Q: What is the target, and where is the site?

A: It is an RNA 2',3'-cyclic phosphodiesterase from Bacilli. The binder, a nanobody, sits against several strands, their neighboring loops and a helix. All structures and outcomes here come from a model, so they are plausible predictions that remain untested.

Q: These are the sequences, numbered sequentially rather than by an antibody scheme.

Target: MSGAPHYFIGIHLPEELQNYFSKWQEALTNKLPYKQWYNKKDLHITLKFLGAMEEEKLDMLSESLLSAKNFSSFDIQLGGIGTFGNPTKPRVLWAGVQKNDRLEELHHLVEQRAAQLGFPKENRIYRPHITLAKRWKAHPQEDYTDSLTNIQKQYTETKIMHVGEVIVFQIHPGRKQKYEPVKTYVLRKVSNS

Starting nanobody: QVQLVESGGGSVQAGGSLRLSCAASGVDSSNVQLGWFRQAPGKQREFVAAIDLLGGEIYYADSVKGRFTITRDNAKNTMYLQMDSLKPEDTAVYYCNAQVLKGGIPTEYYWGQGTQVTVSS

A model of the two together, with the target as the first chain:
């Protein structure tokens, strides 16, 4: 029997922002030695990683998340370049997500619903971001701190994104486009938001 | 305004210990990543150690692993570098570095003025 599928809950980027950030990826792929640059259609903001689960638990979670439909849609600001990991060869390169109280509330809702079904609570502070690339290539040396500083100074423009959906994604590790929406929750539309 | 103040440098015999401090002011500890770099005379600056936001992940250069320990006091927004089993090749000016995120967006990098560490054989 094959292993159970893996899932996460997240926010999908609309096509115009996928195209916008893919231009960042294209400009940076020759400057930074990452093994994996995300397919632009896989760009997203993670709300919670769920890991492997059986179909019955996915069904229970999907029903629990129906309450997201009562959450009002909202806008967020995206932009800036940051990293996670060793500052000279960081594991992850990301585009920033500006702090937003509504996004934090949505994250809290998702955490609460998952915790009620026994998913582990996340103890670390939520750091929303859009992963652009990961898995630094092994090199005999190279300190990229100055290059990364210069890149961060160049990539300061921000964009507004409307958050109108929460999606449960299935992860397909062997595919070019790895993330498949398996359940979508449309947030409540606000006429003057 | 963000400011970085290093302290704790000095002279010590090989095998000895020193503790460096870097106090960061003007920034919320949840939005700053801190690190130590060093530069010996005539050499390029090299990475020593770093600690991520709120002290979650820690990174060391291979040359200092097992001898140096980085820690962070989030309440004081201060980073420490405990340097044990010091060697003459550890002699350098040690610089504190900060990456500041504002509202989740990286905005600024800062460097301290440096503190001299000298290790005699």
């Amino acid at each position: 029997m094959s292993g159970a599928p893996h899932y996460f809950i997240g926010i999908h980027l609309p096509e115009e922002l996928q195209n916008y950030f893919s231009k960042w990826q294209e400009a940076l792929t020759n400057k930074l030695p990452y093994k994996q640059w995300y397919n632009k259609k896989d760009l997203h903001i993670t709300l919670k990683f769920l890991g492997a689960m059986e179909e019955e638990k996915l069904d229970m979670l999907s029903e629990s998340l129906l309450s997201a439909k009562n959450f009002s849609s909202f806008d967020i600001q995206l932009g800036g370049i940051g990293t996670f990991g060793n500052p000279t060869k960081p594991r992850v390169l990301w585009a920033g997500v500006q702090k937003n109280d509504r996004l934090e509330e949505l994250h809290h809702l998702v955490e609460q619903r998952a915790a009620q079904l026994g998913f582990p609570k996340e103890n670390r502070i939520y750091r929303p971001h859009i992963t652009l690339a990961k898995r630094w290539k092994a090199h005999p040396q190279e300190d990229y701190t100055d290059s990364l500083t210069n890149i961060q100074k160049q990539y300061t423009e921000t964009k507004i994104m409307h958050v109108g959906e929460v999606i449960v994604f299935q992860i397909h590790p062997g595919r070019k486009q790895k993330y498949e929406p398996v359940k979508t929750y449309v947030l409540r539309k606000v006429s003057n938001s | 305004q963000v400011q970085l103040v290093e302290s704790g440098g000095g002279s010590v015999q090989a095998g000895g210990s020193l503790r460096l401090s870097c106090a960061a002011s003007g920034v919320d500890s949840s939005n700053v990543q801190l690190g130590w770099f060093r530069q010996a005379p005539g050499k390029q600056r090299e990475f020593v150690a770093a600690i991520d936001l709120l002290g979650g992940e820690i990174y060391y250069a291979d040359s200092v692993k097992g001898r140096f320990t980085i820690t962070r006091d989030n309440a004081k927004n201060t980073m420490y570098l405990q340097m044990d089993s010091l060697k003459p090749e550890d002699t350098a000016v040690y610089y504190c570095n900060a990456q500041v995120l504002k509202g989740g967006i990286p905005t600024e990098y800062y460097w301290g003025q440096g503190t001299q560490v000298t290790v005699s054989s």

How do they meet?

A: The binder's CDR3 lies along the target's G79 to G82 and W94, while CDR2 reaches P87, R91 and R127. Framework R45 forms a salt bridge with the target's D146. This sequence is the first template, the design against which changes are judged.

Q: What does Y109Q do in CDR3?

A: It outperforms the start in silico and becomes the template. The tyrosine packs against the target's T149 and Q152, hydrogen bonding to the latter, whereas glutamine only grazes that helix. The benefit may be indirect: the binder's Q99 now bonds to Q152, and its D52 to the target's G85 backbone.

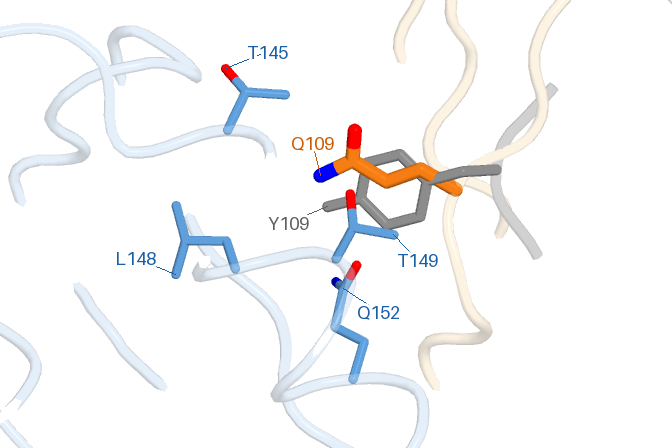
Y109Q beside the target's T145, L148, T149 and Q152, with the old side chain gray, the new orange and the target blue. These views use one predicted model apiece and draw its polar contacts as dashes; only those that persist from model to model count as bonds in the text.

Q: And L53P/G104E?

A: The design scores far below the template, with no reliable placement on the target. Proline may disrupt the binder's backbone hydrogen bond from position 53 to the target's R127, and glutamate may crowd the target's V97 and K99. Either could be responsible.

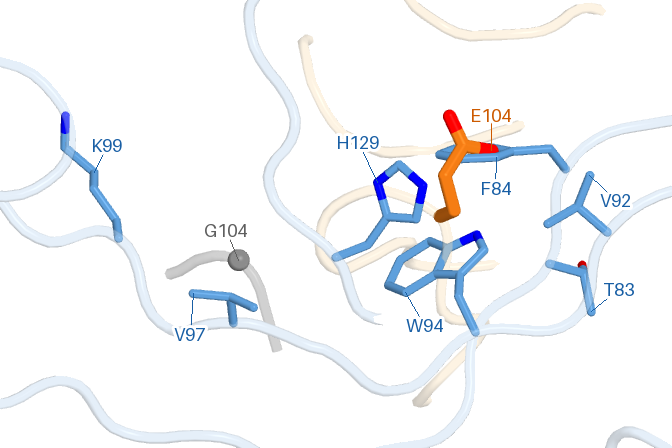
G104E laid onto the earlier pose, near the target's W94, V97 and K99.

Q: How does I105L/P106S fare?

A: It is computed to be favorable and becomes the template. Leucine trades the target's G79 for Q77 and L78, while serine retains only G80 from proline's broad contact patch. The binder's G104 gains a backbone hydrogen bond with the target's V97, suggesting that the loop settles better against the strand.

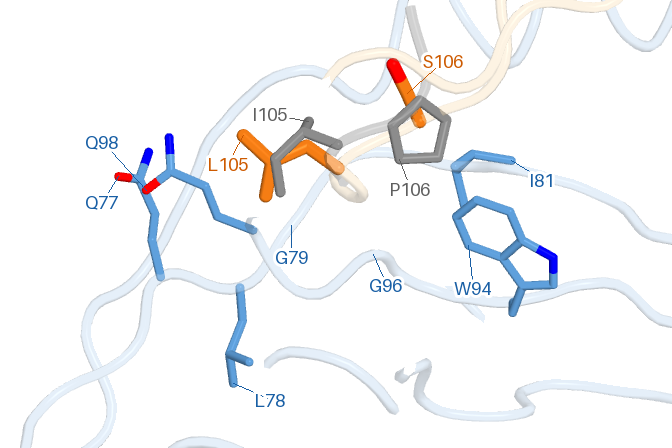
I105L/P106S with the target's Q77, L78, W94 and Q98.

Q: What about V32I in CDR1?

A: It underperforms in silico and is dropped. Neither side chain touches the target consistently, but the binder's Q99 loses its hold on the target's T83 and P87. The extra methyl group may nudge neighboring loops.

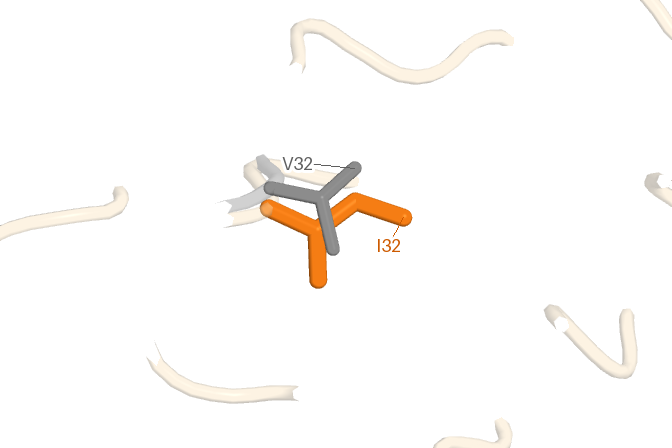
V32I, with no target residue close enough to draw.

Q: And L54F/G103S/S106D?

A: This is predicted to be strongly deleterious, leaving no dependable pose. In the template, these positions respectively graze the target's I125, pair with its K99 backbone and rest on its G80. Added bulk or charge could interfere, but the causes cannot be separated.

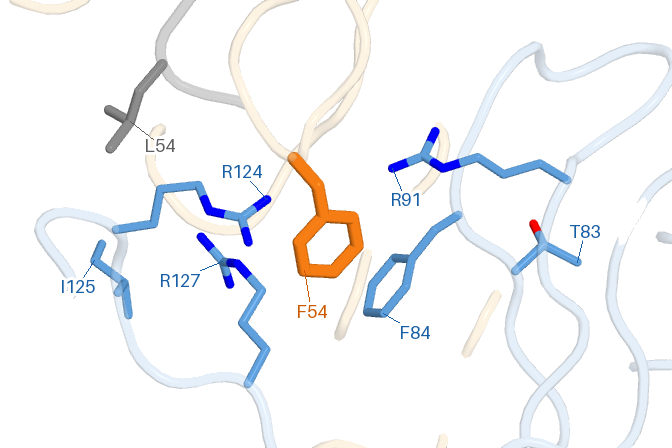
L54F laid onto the earlier pose, near the target's F84, R124, I125 and R127.

Q: What happens with V32I/Q33N?

A: The pair is predicted to be neutral, so the template stays. Isoleucine now reaches the target's F84, and asparagine keeps glutamine's hydrogen bond to the G85 backbone. The shorter neighbor may help accommodate isoleucine.

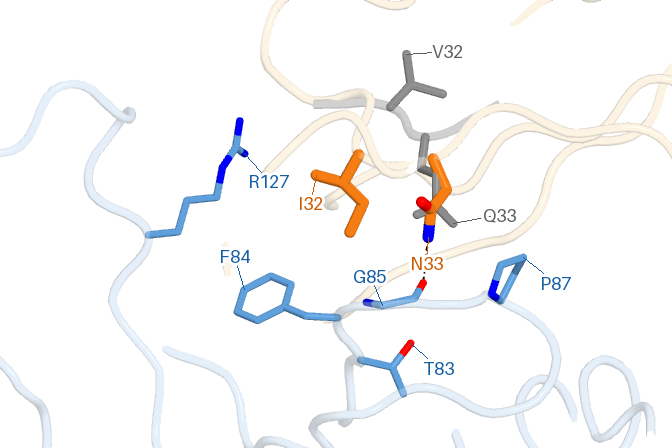
V32I/Q33N with the target's F84, G85 and P87.

Q: How about A50S/Y59G/S106V?

A: It scores far below the template, and the model cannot place it confidently. Glycine removes a ring that lies on the target's G85 and N86 and hydrogen bonds to R91, a plausible cost. Serine beside the target's P87 or branched valine beside its G80 could also contribute.

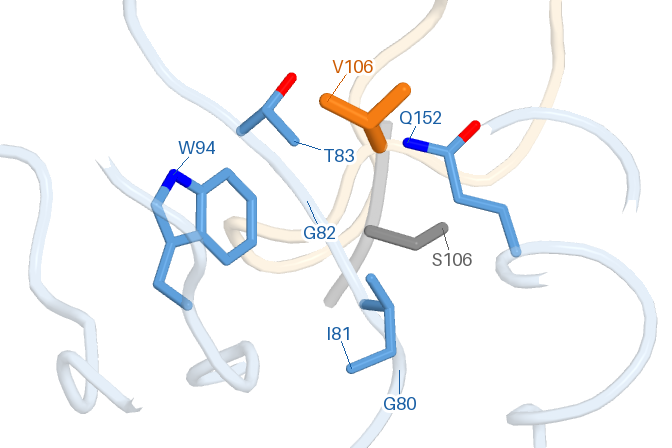
S106V laid onto the earlier pose, near the target's G80, I81 and W94.

Q: What does V32I/L34I give?

A: It is computed to be unfavorable and is discarded. The binder's I32 gains the target's F84 and R127, but framework F37 leaves the target's T88. Position 34 makes no lasting contact either way, so any effect there is probably internal.

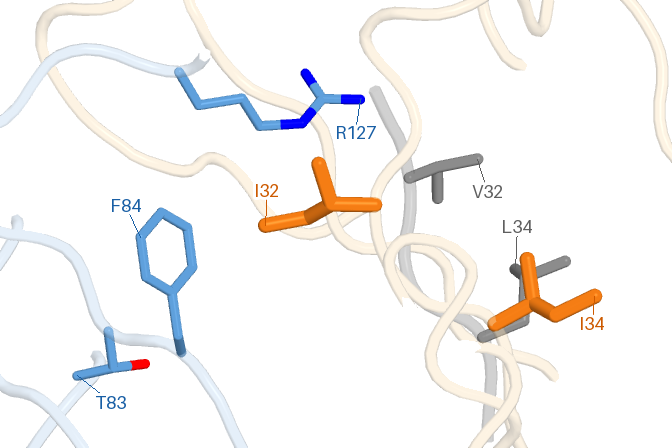
V32I/L34I with the target's T83, F84 and R127.

Q: And S30D?

A: It scores level with the template and is not kept. Aspartate preserves the backbone hydrogen bond to the target's R127 and adds contact with I125, but forms no salt bridge.

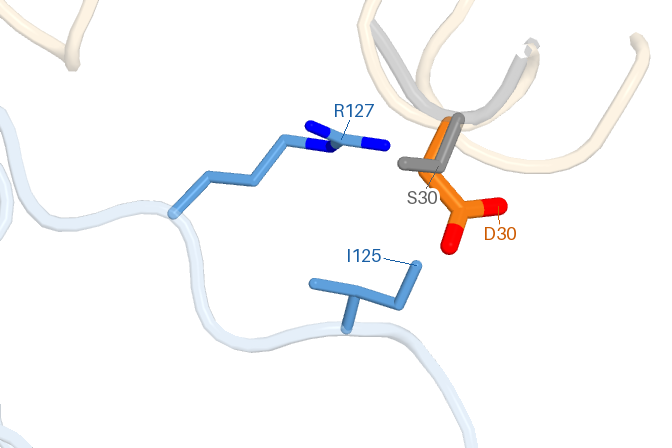
S30D beside the target's I125 and R127.

Q: What comes of N31D/L105V/T107V?

A: It underperforms badly in silico, and the binder adopts a different pose. D31 forms salt bridges with the target's R91 and K134, while V105 moves to its F8 and F49. The template's T107 hydrogen bonds to the target's I81 backbone and Q152, and valine lacks its hydroxyl. That may matter, although no design isolates it.

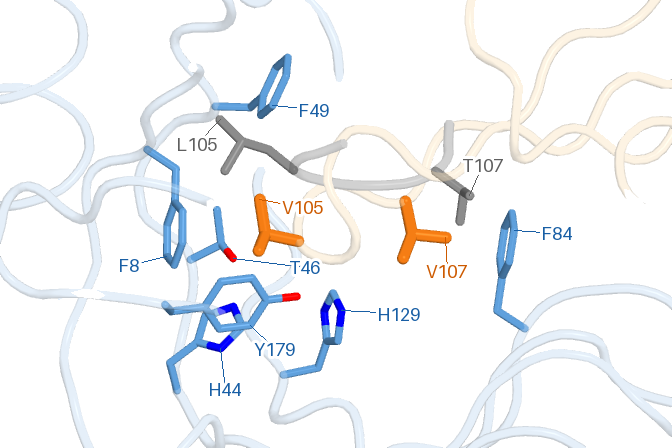
L105V/T107V, with the old binder laid onto the new pose, near the target's F8, F49, F84 and H129.

Q: How does L54Y/Q99G compare?

A: It is predicted to be neutral, leaving the template unchanged. Tyrosine reaches the target's F84 and R124, where leucine only brushes I125. Glycine gives up the hydrogen bond to the target's T83, so gain and loss may cancel.

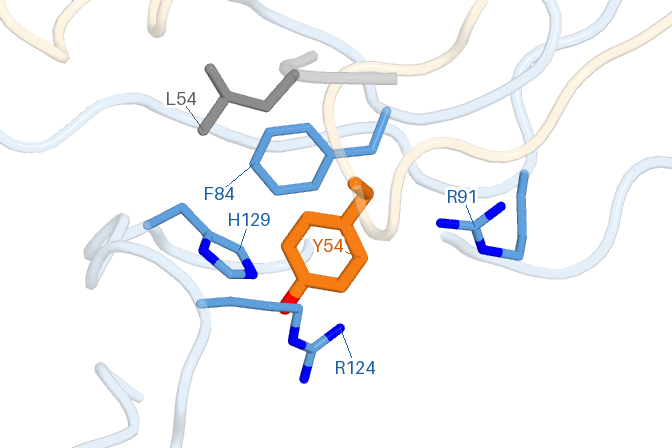
L54Y, with the old binder laid onto the new pose, near the target's F84 and R124.

Q: And S30D/N31I/Q33M?

A: It scores below the template and is set aside. Positions 30 and 31 lose touch with the target's R127. Methionine rests on the target's P87 but cannot reproduce glutamine's bond to G85, possibly a poor trade beside exposed backbone.

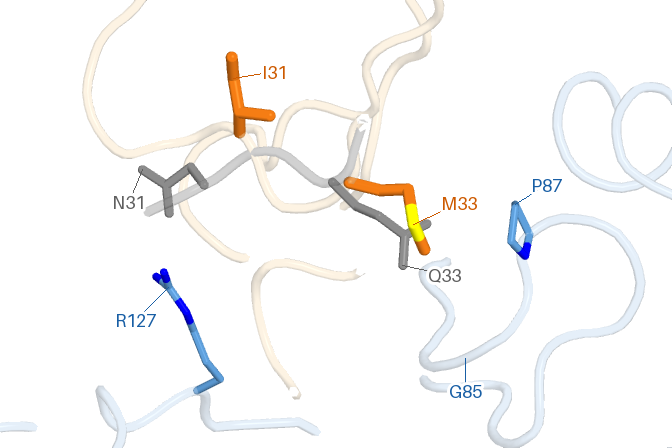
N31I/Q33M with the target's G85, P87 and R127.

Q: What about E57Q/G103N?

A: It is predicted to be beneficial and becomes the template. Position 57 loses its salt bridge with the target's R91, while N103 keeps the backbone pairing with the target's K99. The binder's L105 gains the target's T158, but the contacts do not clearly explain the improvement.

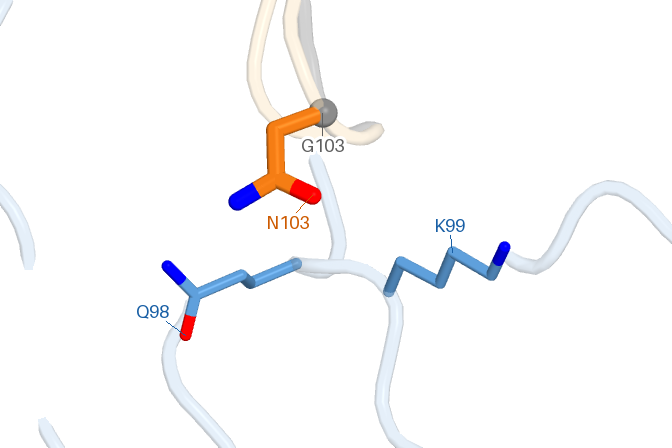
G103N beside the target's Q98 and K99.

Q: What does Q33N do alone?

A: It is computed to be neutral and is not adopted. The shorter amide loses the hydrogen bond to the target's G85, which therefore seems dispensable here.

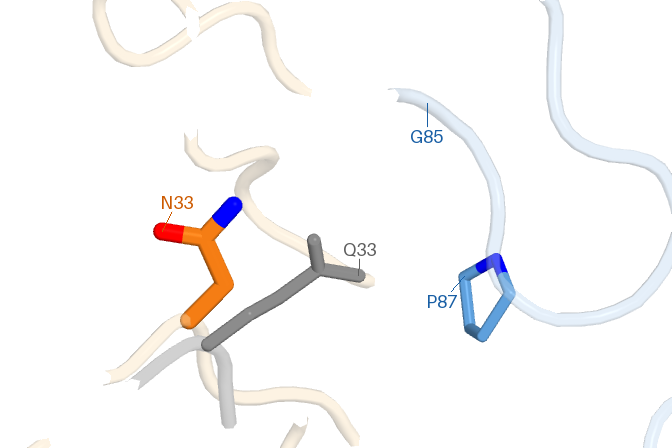
Q33N near the target's G85 and P87.

Q: And S30D/L54Y/N103G?

A: It underperforms in silico, so the template stands. Tyrosine gains the target's F84, R124 and R127, and D30 touches its I125. G103 still pairs with the target's K99, yet the binder's T107 loses its backbone bond to I81. The other two changes appear in neutral designs, which hints, without proof, that N103 helps steady CDR3.

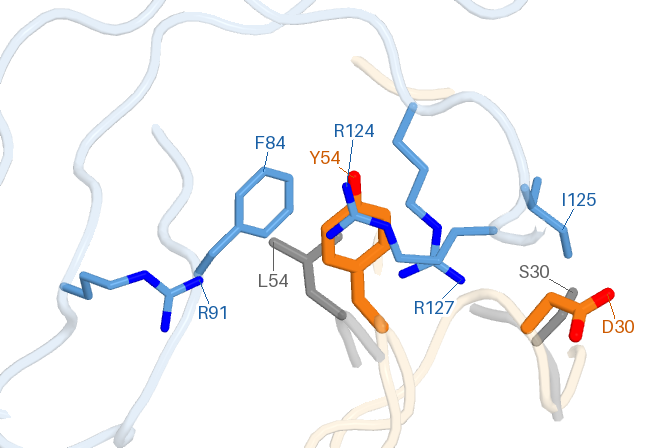
S30D/L54Y with the target's F84, R124, I125 and R127.

Q: How does S30D/V32I/Q33N fare?

A: It scores above the template and replaces it. I32 packs against the target's F84, and N33 bonds to its G85 backbone. D30 makes no lasting contact, and the binder's S29 takes over the backbone bond to the target's R127. None of these changes helps when tried singly, so the gain may depend on their combination or on the changes already adopted.

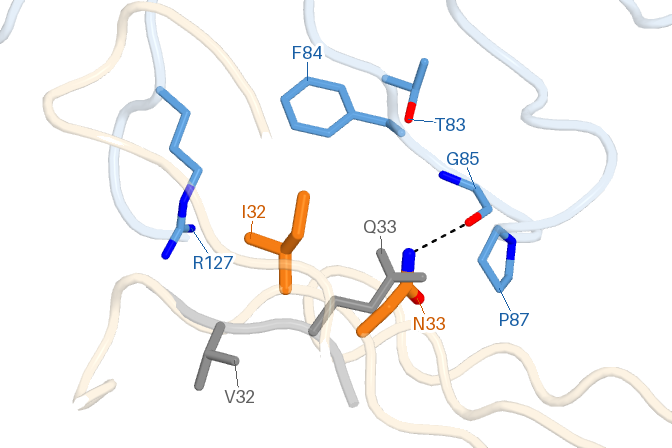
V32I/Q33N with the target's F84, G85 and R127.

Q: What about L54D/G104M?

A: It is computed to be highly unfavorable and is rejected. Aspartate swaps packing on the target's F84 and R127 for salt bridges with R91 and R124, and the binder's I32 also leaves F84. Methionine keeps the bond to the target's V97 and adds contacts with K99, R127 and P128. Uncovering F84 or replacing the flexible glycine may outweigh these gains.

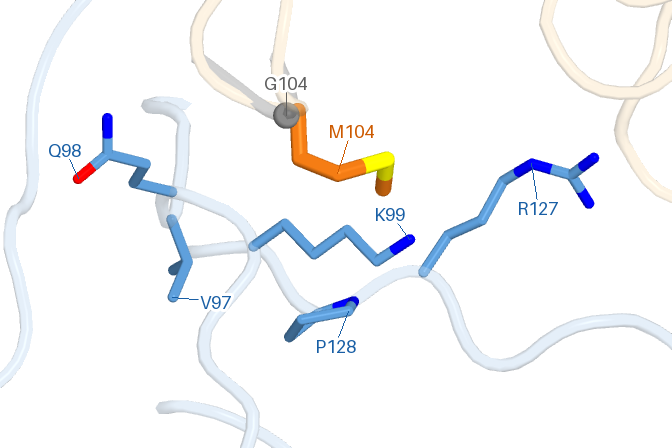
G104M with the target's V97, K99, R127 and P128.

Q: Which design comes out best?

A: The one carrying S30D/V32I/Q33N/E57Q/G103N/I105L/P106S/Y109Q. It scores far above the start, with a confidently predicted interface.

Its sequence: QVQLVESGGGSVQAGGSLRLSCAASGVDSDNINLGWFRQAPGKQREFVAAIDLLGGQIYYADSVKGRFTITRDNAKNTMYLQMDSLKPEDTAVYYCNAQVLKNGLSTEQYWGQGTQVTVSS

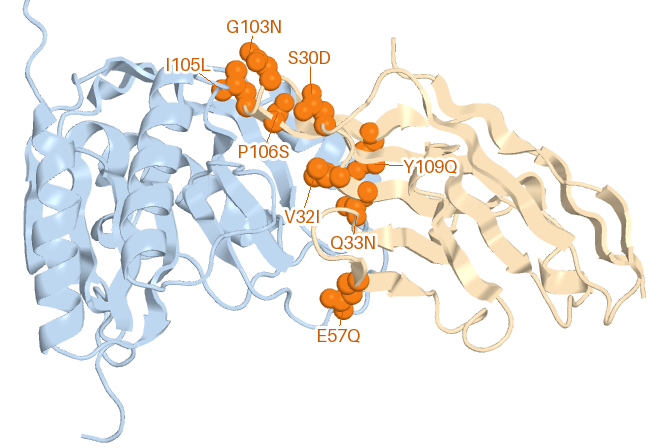
The final complex, with the target pale blue, the binder pale orange and the changed side chains as orange spheres.

Q: What does this target want from a binder?

A: The predictions favor a CDR3 whose backbone pairs with the target's I81, V97 and K99. The best version has asparagine at 103, glycine at 104, leucine at 105, a small serine at 106 and threonine at 107, whose hydroxyl can hydrogen bond. Leucine at 101 covers the target's W94, and glutamine is preferred to tyrosine at 109.

Elsewhere they favor hydrophobic cover for the target's F84, from the binder's L54 and from I32 when accompanied by D30 and N33. The binder's A50 and Y59 fit the target's G85 to P87 loop, while its D52 and R45 pair with the target's R91 and D146.

Larger residues at binder position 104, proline at 53, and loss of Y59 or T107 are best avoided, though each appears only alongside other changes. Extra salt bridges are no guarantee either: the designs that add them through D31 or D54 score far lower.